# Designing a nanobody against a DUF433 domain-containing protein

The target was a DUF433 domain-containing protein from Chloroflexota.

Target sequence: MLKQFKPSDLVVEVVNGEPYKYYPLGEHVVMAPGVCGGRPTFKYTRLEVEIVLVDLKAGYSIDDVIVDFQRSNLTKEAVQEAIDLAQEAFLTSSKSALPAAV

Starting nanobody, numbered sequentially along the chain: EVQLVESGGGLVQAGESLRLSCAASGSLSDFMIAGWYRQPPGKQREGVAAINTGGGTGYAESVKGRFAISKANAKNTVYLQMNSLRPEDTAVYYCKVRRYLTLYWGQGTQVTVSS

The predicted pose of the binder on its target:
Amino acid sequence: MLKQFKPSDLVVEVVNGEPYKYYPLGEHVVMAPGVCGGRPTFKYTRLEVEIVLVDLKAGYSIDDVIVDFQRSNLTKEAVQEAIDLAQEAFLTSSKSALPAAV
Amino acid sequence: EVQLVESGGGLVQAGESLRLSCAASGSLSDFMIAGWYRQPPGKQREGVAAINTGGGTGYAESVKGRFAISKANAKNTVYLQMNSLRPEDTAVYYCKVRRYLTLYWGQGTQVTVSS
């Protein structure tokens, strides 16, 4: 499981004169209260990480996804971070799936 | 279920233009993204252009400045204007639309650019 955020982890930035509040999962991926229900999105966007991961699962390349979401300024680095986060979440959760030692 | 029908493909000379059309059976305003992909002979399919509900566009670097994507919501149609065509643009061109997590594809239309 990913680390649970504390209220003090909240980052506040000013973007175009308005506050932008988020919990960072990395440099590119955030959980922003009030944006997509707080689900993971790419920073400064309403683009959910899930949408990108579903495309990659369906066999689309990172370059294809970048074309589709170019207006969101989606980068290869951001997509790679999303992949890395999903991998870490799975591997961390799988460790706790084993029964306790006798 | 959504059906997509591409048209406008064909054989042209290098430097010429074509306009592809993709007619959708549902309302285009219901889709988050509409776009064009292509599969060159013997190569993997690649993204070409996309347009979102607000009219924002994205392009592959290889086609920027030559291709223009647009849509007509009243006609439920997405267009790809392809100018200054090159032999490297030869491919089957596919229309794609996205409704949140669901993707719909057309059958494809062949574009062949001879030198």

All structures and binding effects here were computed, not measured, and may be mistaken.

## CDR3 and its neighbouring loops

Trial 1 made Asn52→Asp + Leu103→Asn in the nanobody. Asn52, in CDR2, grazed the target's Arg71, while Leu103, in CDR3, rested against the target's Tyr60. The modelled interaction got stronger, and this became the running best. Asp52 still only grazed Arg71, but Asn103 hydrogen-bonded to the target's Asp55 and Tyr60. A small amide plausibly suited these polar partners, though the gain could have come from either mutation.

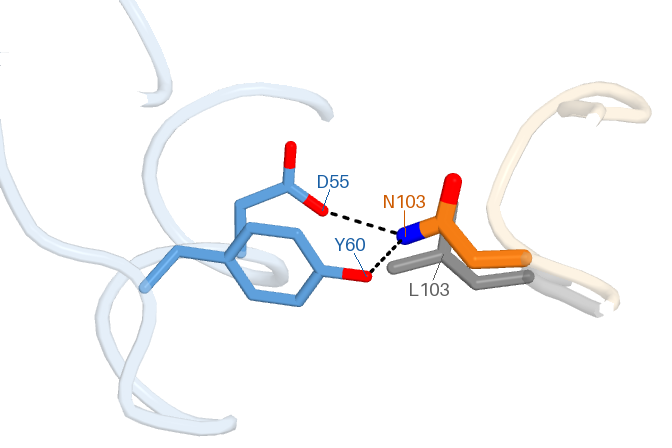
Leu103→Asn beside the target's Asp55 and Tyr60, with the old side chain gray, the new one orange and target residues blue. In every panel, a dashed line is a polar contact in that particular model; the discussion ignores those that don't recur across predictions.

Trial 2 combined Ile33→Leu + Gly58→Ser + Leu101→Trp. Ile33, in CDR1, lay against the target's Asp68 and Phe69; Gly58, in CDR2, skimmed its Val67 and Gln70; and Leu101, in CDR3, pressed on its Glu50 and Ile51. The variant scored far below the running best. No reliable binding arrangement emerged, so tryptophan crowding the target's helix was only one possible explanation.

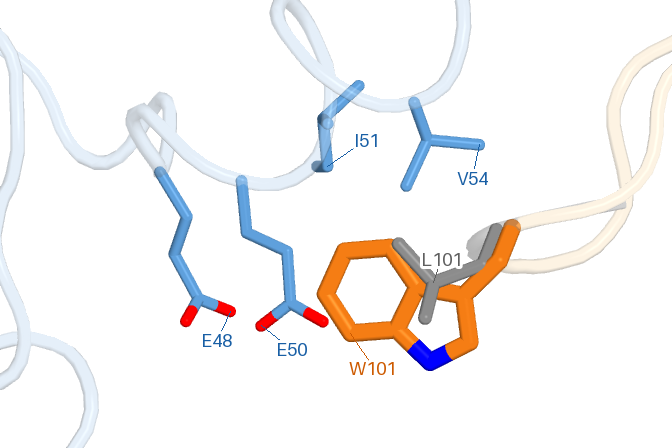
Leu101→Trp near the target's Glu48, Glu50, Ile51 and Val54.

In trial 3 the mutations were Tyr59→Phe + Tyr100→Leu. The backbone of Tyr59, in CDR2, hydrogen-bonded to the target's Gln70, while Tyr100, in CDR3, hydrogen-bonded to the target's Glu48 and leaned on its Ile51. The calculation strongly disfavored the pair and could not place the nanobody with confidence. Phenylalanine retains the backbone group, whereas leucine has no hydroxyl to offer Glu48, making position 100 the likelier cause.

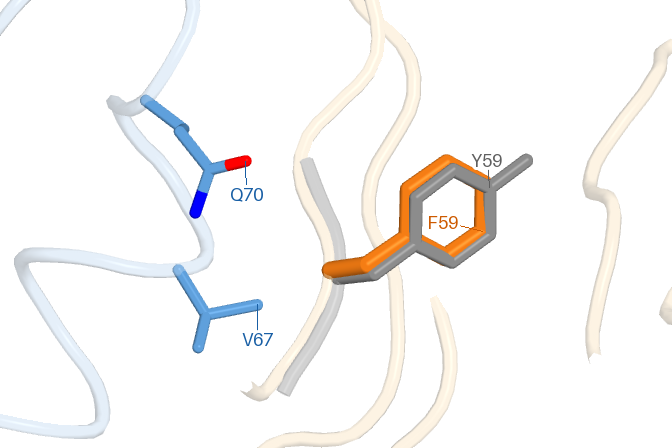
Tyr59→Phe near the target's Val67 and Gln70.

## The surface around the target's Asp55

Trial 4 introduced Arg98→Leu + Tyr100→Gly, both in CDR3. Arg98 formed a salt bridge with the target's Asp55 and a hydrogen bond to the backbone of its Ile51, while Tyr100 engaged the target's Glu48 and Ile51. Binding was predicted to weaken sharply, and the complex had no dependable structure. Removing the partners of two acidic target residues at once was probably too costly.

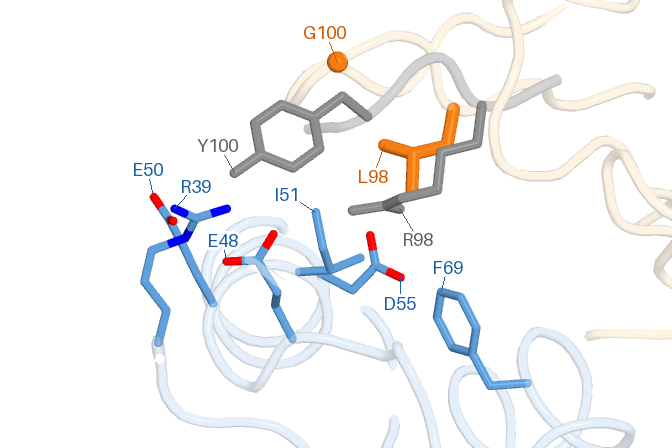
Arg98→Leu + Tyr100→Gly with the target's Glu48, Ile51, Asp55 and Phe69.

Trial 5 made the single mutation Arg98→Lys, replacing the residue that reached the target's Asp55 and the Ile51 backbone. It scored above the running best and was carried forward. Lys98 kept the salt bridge and traded the backbone bond for packing against the target's Phe69. Nanobody Asn103 also settled against the target's Tyr60, although framework Tyr37 lost its hydrogen bond to the target's Asp68. The slimmer lysine may have fitted this space better while delivering the same charge.

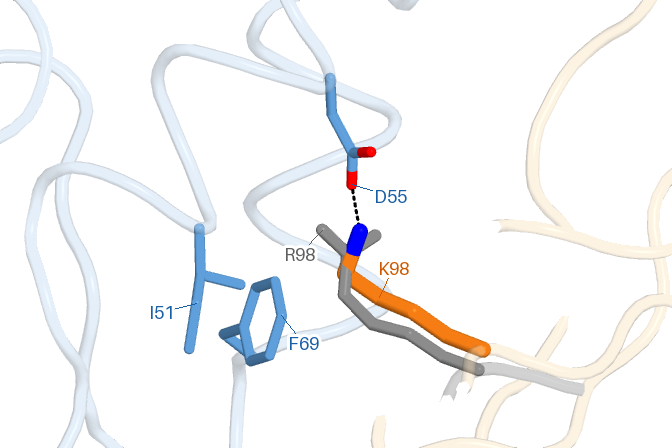
Arg98→Lys among the target's Ile51, Asp55 and Phe69.

Trial 6 applied Lys98→Arg + Asn103→Leu, restoring the starting residues. Lys98 had been contacting the target's Asp55 and Phe69, and Asn103 its Asp55 and Tyr60. The modelled interaction got much weaker. Arg98 still paired with Asp55 but lay against the target's Ile51 instead of Phe69. Leu103 touched Tyr60 without either hydrogen bond, and nanobody Lys96 lost its packing on that ring. This suggested that the amide at 103 mattered alongside the lysine at 98.

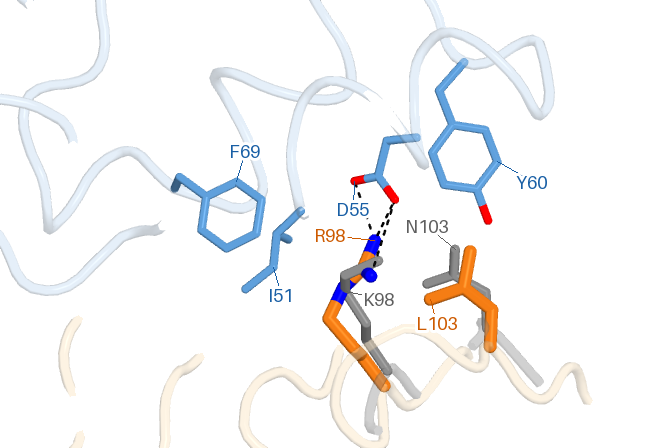
Lys98→Arg + Asn103→Leu with the target's Ile51, Asp55, Tyr60 and Phe69.

## The target helix from Asp64 to Arg71

Trial 7 paired Ile33→Leu + Gly54→Asp. Ile33 sat against the target's Asp68 and Phe69, while Gly54, in CDR2, had no consistent target contact. The calculation favored this variant, which became the running best. Leu33 kept the same partners, and Asp54 just reached the target's Arg71. Elsewhere, nanobody Asp52 formed a salt bridge with Arg71, and Tyr37 regained its bond to Asp68. Either extra negative charge near the arginine or a better fit at 33 could have helped. Leucine alone was evidently an unlikely explanation for trial 2.

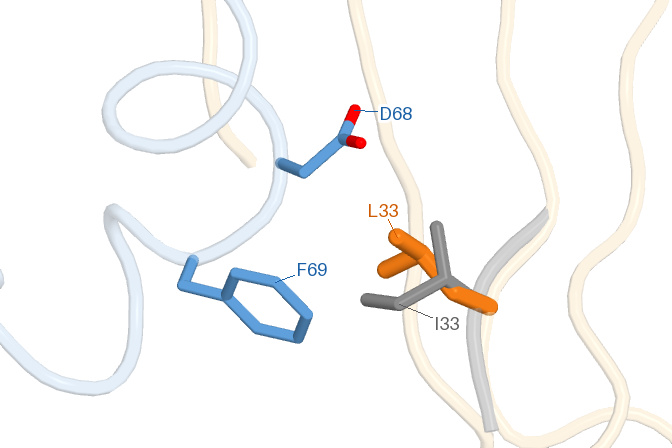
Ile33→Leu against the target's Asp68 and Phe69.

Trial 8 tested Gly56→Thr, at a CDR2 position that only brushed the target's Arg71. The mutation was predicted to weaken binding and was dropped. Thr56 packed against Arg71 and nanobody Asp54 gained a salt bridge to it, but the backbone bond from Tyr59 to the target's Gln70 disappeared. The loop may have needed glycine's flexibility more than it needed added contacts.

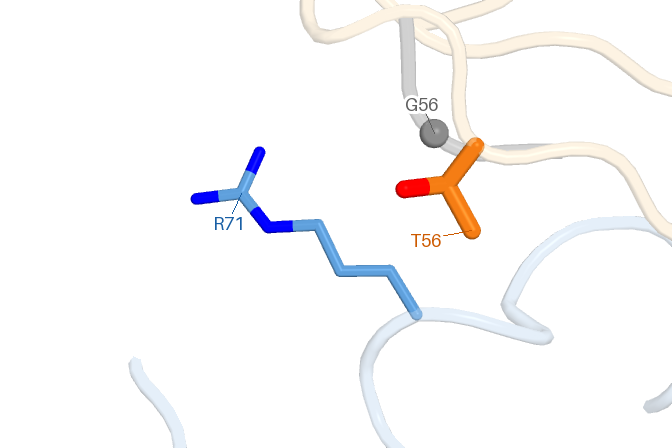
Gly56→Thr beside the target's Arg71.

Trial 9 brought together Leu33→Thr + Lys96→Arg. Leu33 covered the target's Asp68 and Phe69, while Lys96, in CDR3, formed a salt bridge with Asp68 and lay along the target's Tyr60. The result fell far below the running best. Thr33 hardly reached its partners, and Arg96 kept the salt bridge but no longer packed on Tyr60. Nanobody Met32 and Ala50 gained contacts with the target's Phe69 and Val67, respectively, which apparently did not make up for those losses.

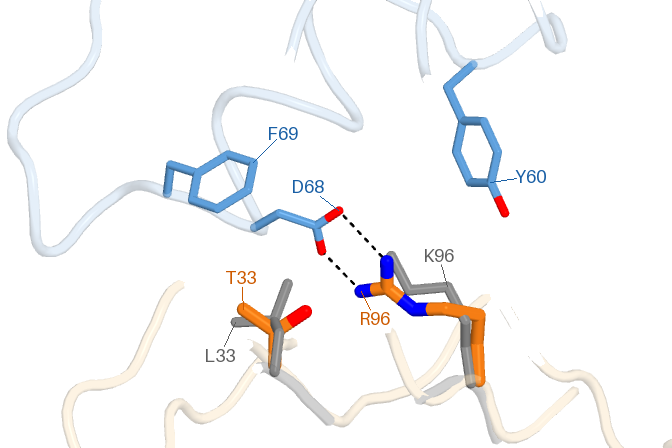
Lys96→Arg + Leu33→Thr near the target's Tyr60, Asp68 and Phe69.

## The target's Asp55, Tyr60 and Gln70

The mutations in trial 10 were Gly58→Ser + Asn103→Arg. Gly58 lightly touched the target's Val67 and Gln70, and Asn103 hydrogen-bonded to its Asp55 and Tyr60. The pair was heavily disfavored by the calculation. Yet Ser58 bonded to the Val67 backbone and packed on Gln70, while Arg103 formed salt bridges with Asp55 and the target's Asp68. These contacts did not explain the drop, though Arg103 lacked the bond to Tyr60 and may have competed with the nanobody's Lys96 and Lys98 for the same two acids.

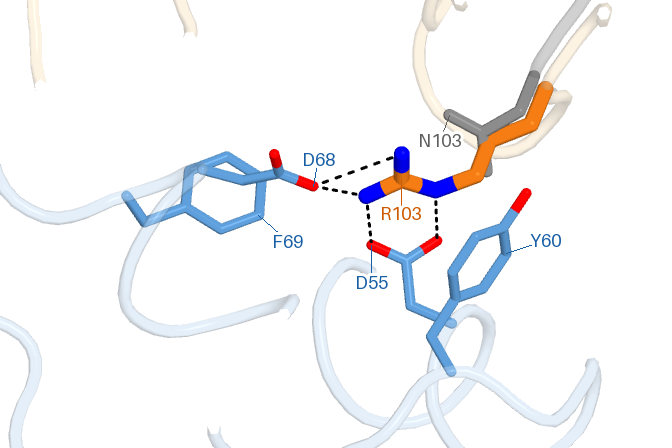
Asn103→Arg among the target's Asp55, Tyr60, Asp68 and Phe69.

Trial 11 used Lys98→Gln + Asn103→Leu. Both original residues engaged the target's Asp55, with Lys98 also touching its Phe69 and Asn103 its Tyr60. Predicted binding weakened greatly, and no trustworthy complex was obtained. Glutamine is uncharged and leucine's side chain cannot hydrogen-bond, so Asp55 was probably left poorly satisfied.

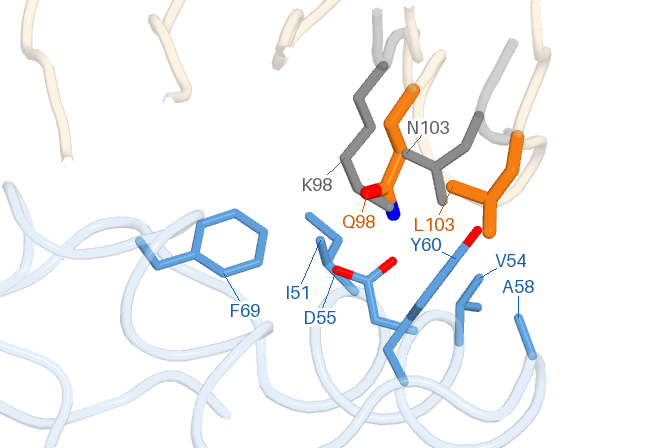
Lys98→Gln + Asn103→Leu with the target's Asp55, Tyr60 and Phe69.

Trial 12 made Lys98→Leu alone, at the residue bridging to the target's Asp55 and resting on its Phe69. The variant scored well below the running best, with its placement on the target uncertain. Because nothing else changed, this was the clearest indication that a hydrophobic side chain could not stand in for the positive charge at 98.

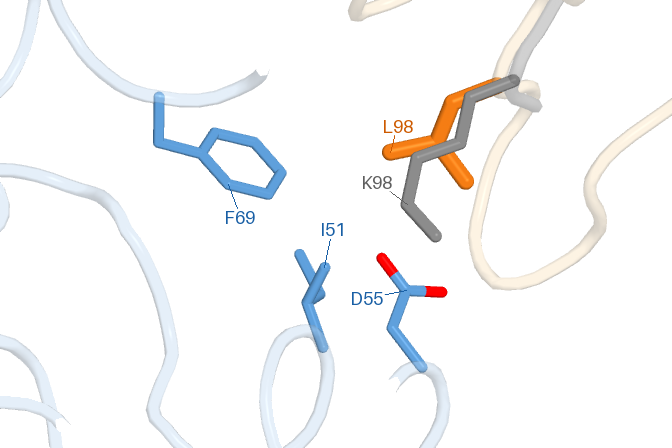
Lys98→Leu near the target's Ile51, Asp55 and Phe69.

Trial 13 altered two CDR2 neighbours, Gly58→Ser + Tyr59→Glu. Gly58 skimmed the target's Val67 and Gln70, and the backbone of Tyr59 bonded to Gln70. The modelled interaction got weaker. Ser58 made the same contacts as in trial 10, but Glu59 scarcely touched Gln70. In CDR3, Tyr100 gained packing on the target's Glu48 while Leu101 lost contact with its Val54. The missing backbone bond may have outweighed serine's additions. The milder decline also hinted that Arg103 had contributed to the loss in trial 10.

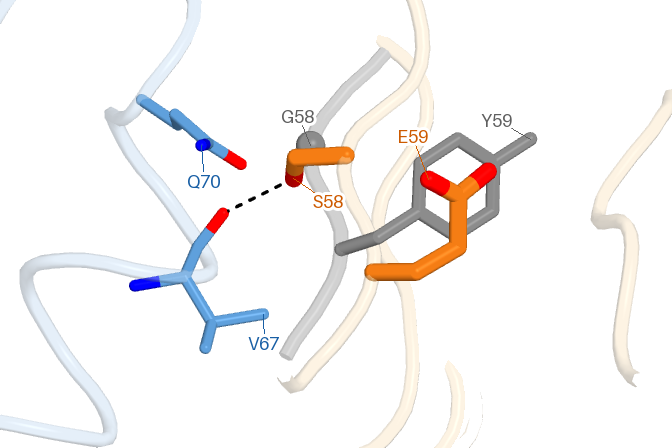
Gly58→Ser + Tyr59→Glu beside the target's Val67 and Gln70.

Trial 14 combined Tyr100→Pro + Asn103→Asp. Tyr100 contacted the target's Glu48 and Ile51, and Asn103 its Asp55 and Tyr60. The calculation disfavored the variant by a wide margin. Pro100 still touched Ile51 but made no bond to Glu48. Asp103 kept its contacts with Tyr60 while placing a negative charge close to Asp55, and framework Trp105 lost its hydrogen bond to Tyr60. Charge repulsion and the lost bonds were all plausible causes.

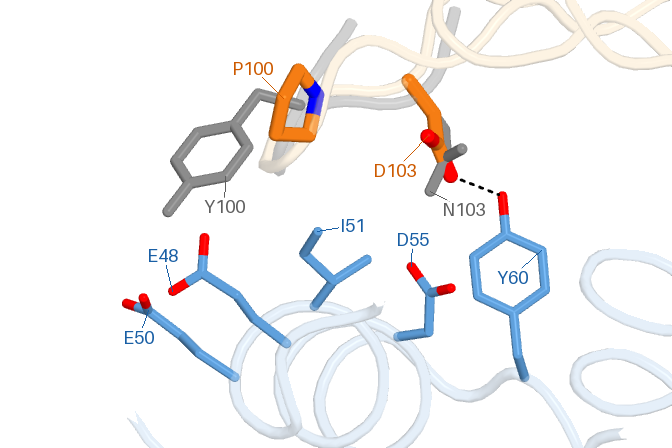
Asn103→Asp + Tyr100→Pro with the target's Glu48, Ile51, Asp55 and Tyr60.

## The edges and centre of the interface

Trial 15 introduced Phe31→Tyr + Gly55→Tyr + Tyr59→Met. Phe31, in CDR1, had no lasting target contact; Gly55, in CDR2, grazed the target's Arg71; and Tyr59 made its backbone bond to the target's Gln70. The set was predicted to strengthen binding and became the running best. Neither new tyrosine steadily touched the target, Met59 preserved the backbone bond, and nanobody Tyr100 gained packing on the target's Glu48. The contacts gave no clear reason to credit any one mutation.

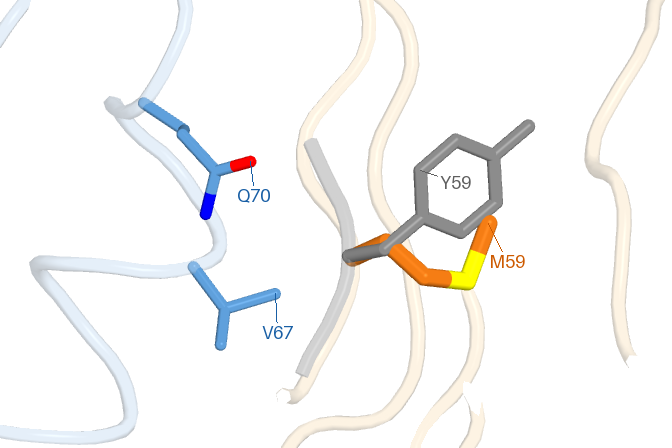
Tyr59→Met near the target's Val67 and Gln70.

In trial 16 the pair was Gly58→Ala + Tyr100→Trp. Gly58 lay just within reach of the target's Val67 and Gln70, while Tyr100 bonded to its Glu48 and packed on both Glu48 and Ile51. The modelled interaction became far weaker, and no convincing docked structure resulted. Tryptophan's larger ring may have been unable to reproduce tyrosine's bond, although alanine could also have strained CDR2.

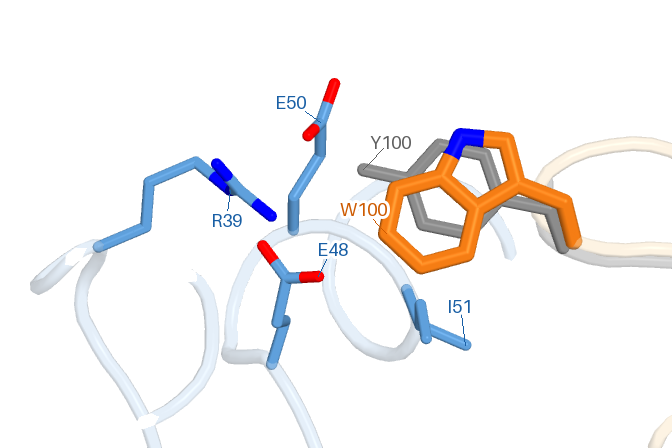
Tyr100→Trp with the target's Arg39, Glu48, Glu50 and Ile51.

Trial 17 made Leu33→Val + Gly56→Ser. Leu33 rested on the target's Asp68 and Phe69, and Gly56 brushed its Arg71. This design scored far below the running best. Val33 retained both partners and Ser56 packed against Arg71, while nanobody Tyr100 lost its packing on the target's Glu48. Such modest changes did not account for the size of the drop, though a shorter side chain at 33 and a stiffer loop at 56 would fit trials 9 and 8.

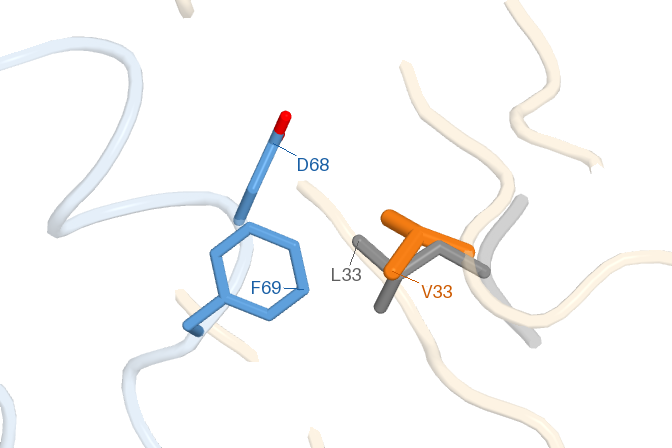
Leu33→Val against the target's Asp68 and Phe69.

Trial 18 tested Thr57→Tyr + Met59→Ser + Lys98→Asn. Thr57, in CDR2, lightly touched the target's Gln70 and Arg71; Met59 bonded to Gln70 through its backbone; and Lys98 engaged the target's Asp55 and Phe69. The combination was strongly disfavored by the calculation, leaving the binding orientation unresolved. Losing the charge at 98 may have been enough, so little could be learned about the CDR2 mutations.

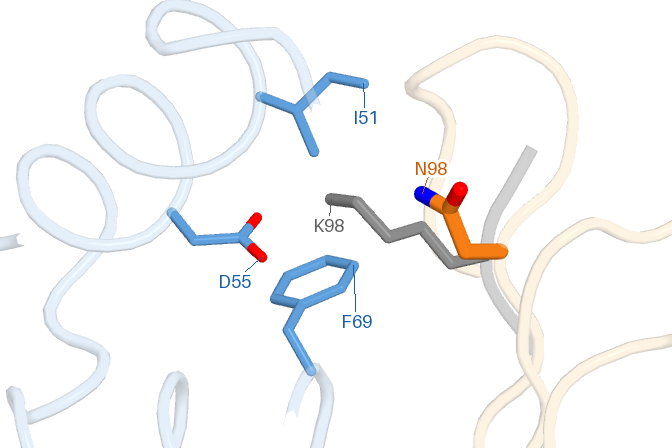
Lys98→Asn, overlaid on the earlier design's pose, near the target's Ile51, Asp55 and Phe69.

Trial 19 combined Gly56→Asp + Lys98→Phe + Leu101→Met. Gly56 grazed the target's Arg71, Lys98 contacted its Asp55 and Phe69, and Leu101 lay across its Glu50, Ile51 and Val54. Binding was predicted to weaken substantially, without a credible structure for the complex. Positions 56 and 98 had each suffered when their glycine or charge alone was removed, so methionine at 101 could not be judged separately.

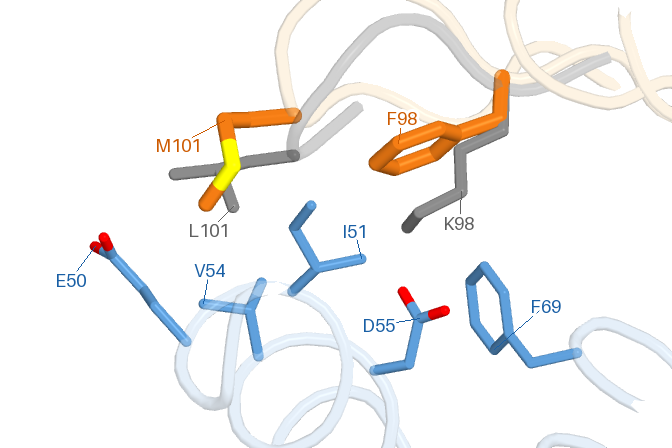
Leu101→Met + Lys98→Phe, overlaid on the earlier design's pose, with the target's Glu50, Ile51, Val54, Asp55 and Phe69.

## What this target wants from a binder

The best design overall came from trial 15 and carried Phe31→Tyr + Ile33→Leu + Asn52→Asp + Gly54→Asp + Gly55→Tyr + Tyr59→Met + Arg98→Lys + Leu103→Asn. It scored far above the starting nanobody, with a confidently predicted interface.

Final sequence: EVQLVESGGGLVQAGESLRLSCAASGSLSDYMLAGWYRQPPGKQREGVAAIDTDYGTGMAESVKGRFAISKANAKNTVYLQMNSLRPEDTAVYYCKVKRYLTNYWGQGTQVTVSS

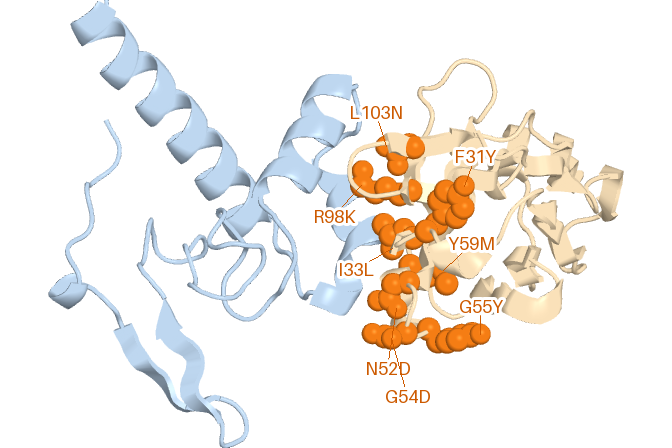
The whole final complex, with the target pale blue, the nanobody pale orange and side chains that differ from the start as orange spheres.

The predictions favored a CDR3 that gave each acidic target residue a well-fitted partner: Lys96 for Asp68, Lys98 for Asp55 and Tyr100 for Glu48. Position 98 had the firmest evidence, since lysine beat arginine and every variant with an uncharged residue there fared much worse. At 103 they favored a small, neutral asparagine linking the target's Asp55 and Tyr60, although it was never tested alone.

Around these bonds, the favored design placed Met32 and Leu101 on the target's Ile51, and Leu33 on its Asp68 and Phe69. Framework Tyr37 and Trp105, never varied, enclosed the target's Tyr60. In CDR2, Asp52 paired with the target's Arg71, and position 59 bonded to its Gln70 through the backbone, with either tyrosine or methionine.

The predictions argued against removing the charge at 98 or adding a side chain to Gly56. More tentatively, since these mutations came in combinations, they disfavored replacing Gly58 or Tyr100, shortening Leu33, putting arginine at 96, and placing either charge at 103. Extra contacts were no guarantee of stronger predicted binding, particularly when an existing hydrogen bond was lost.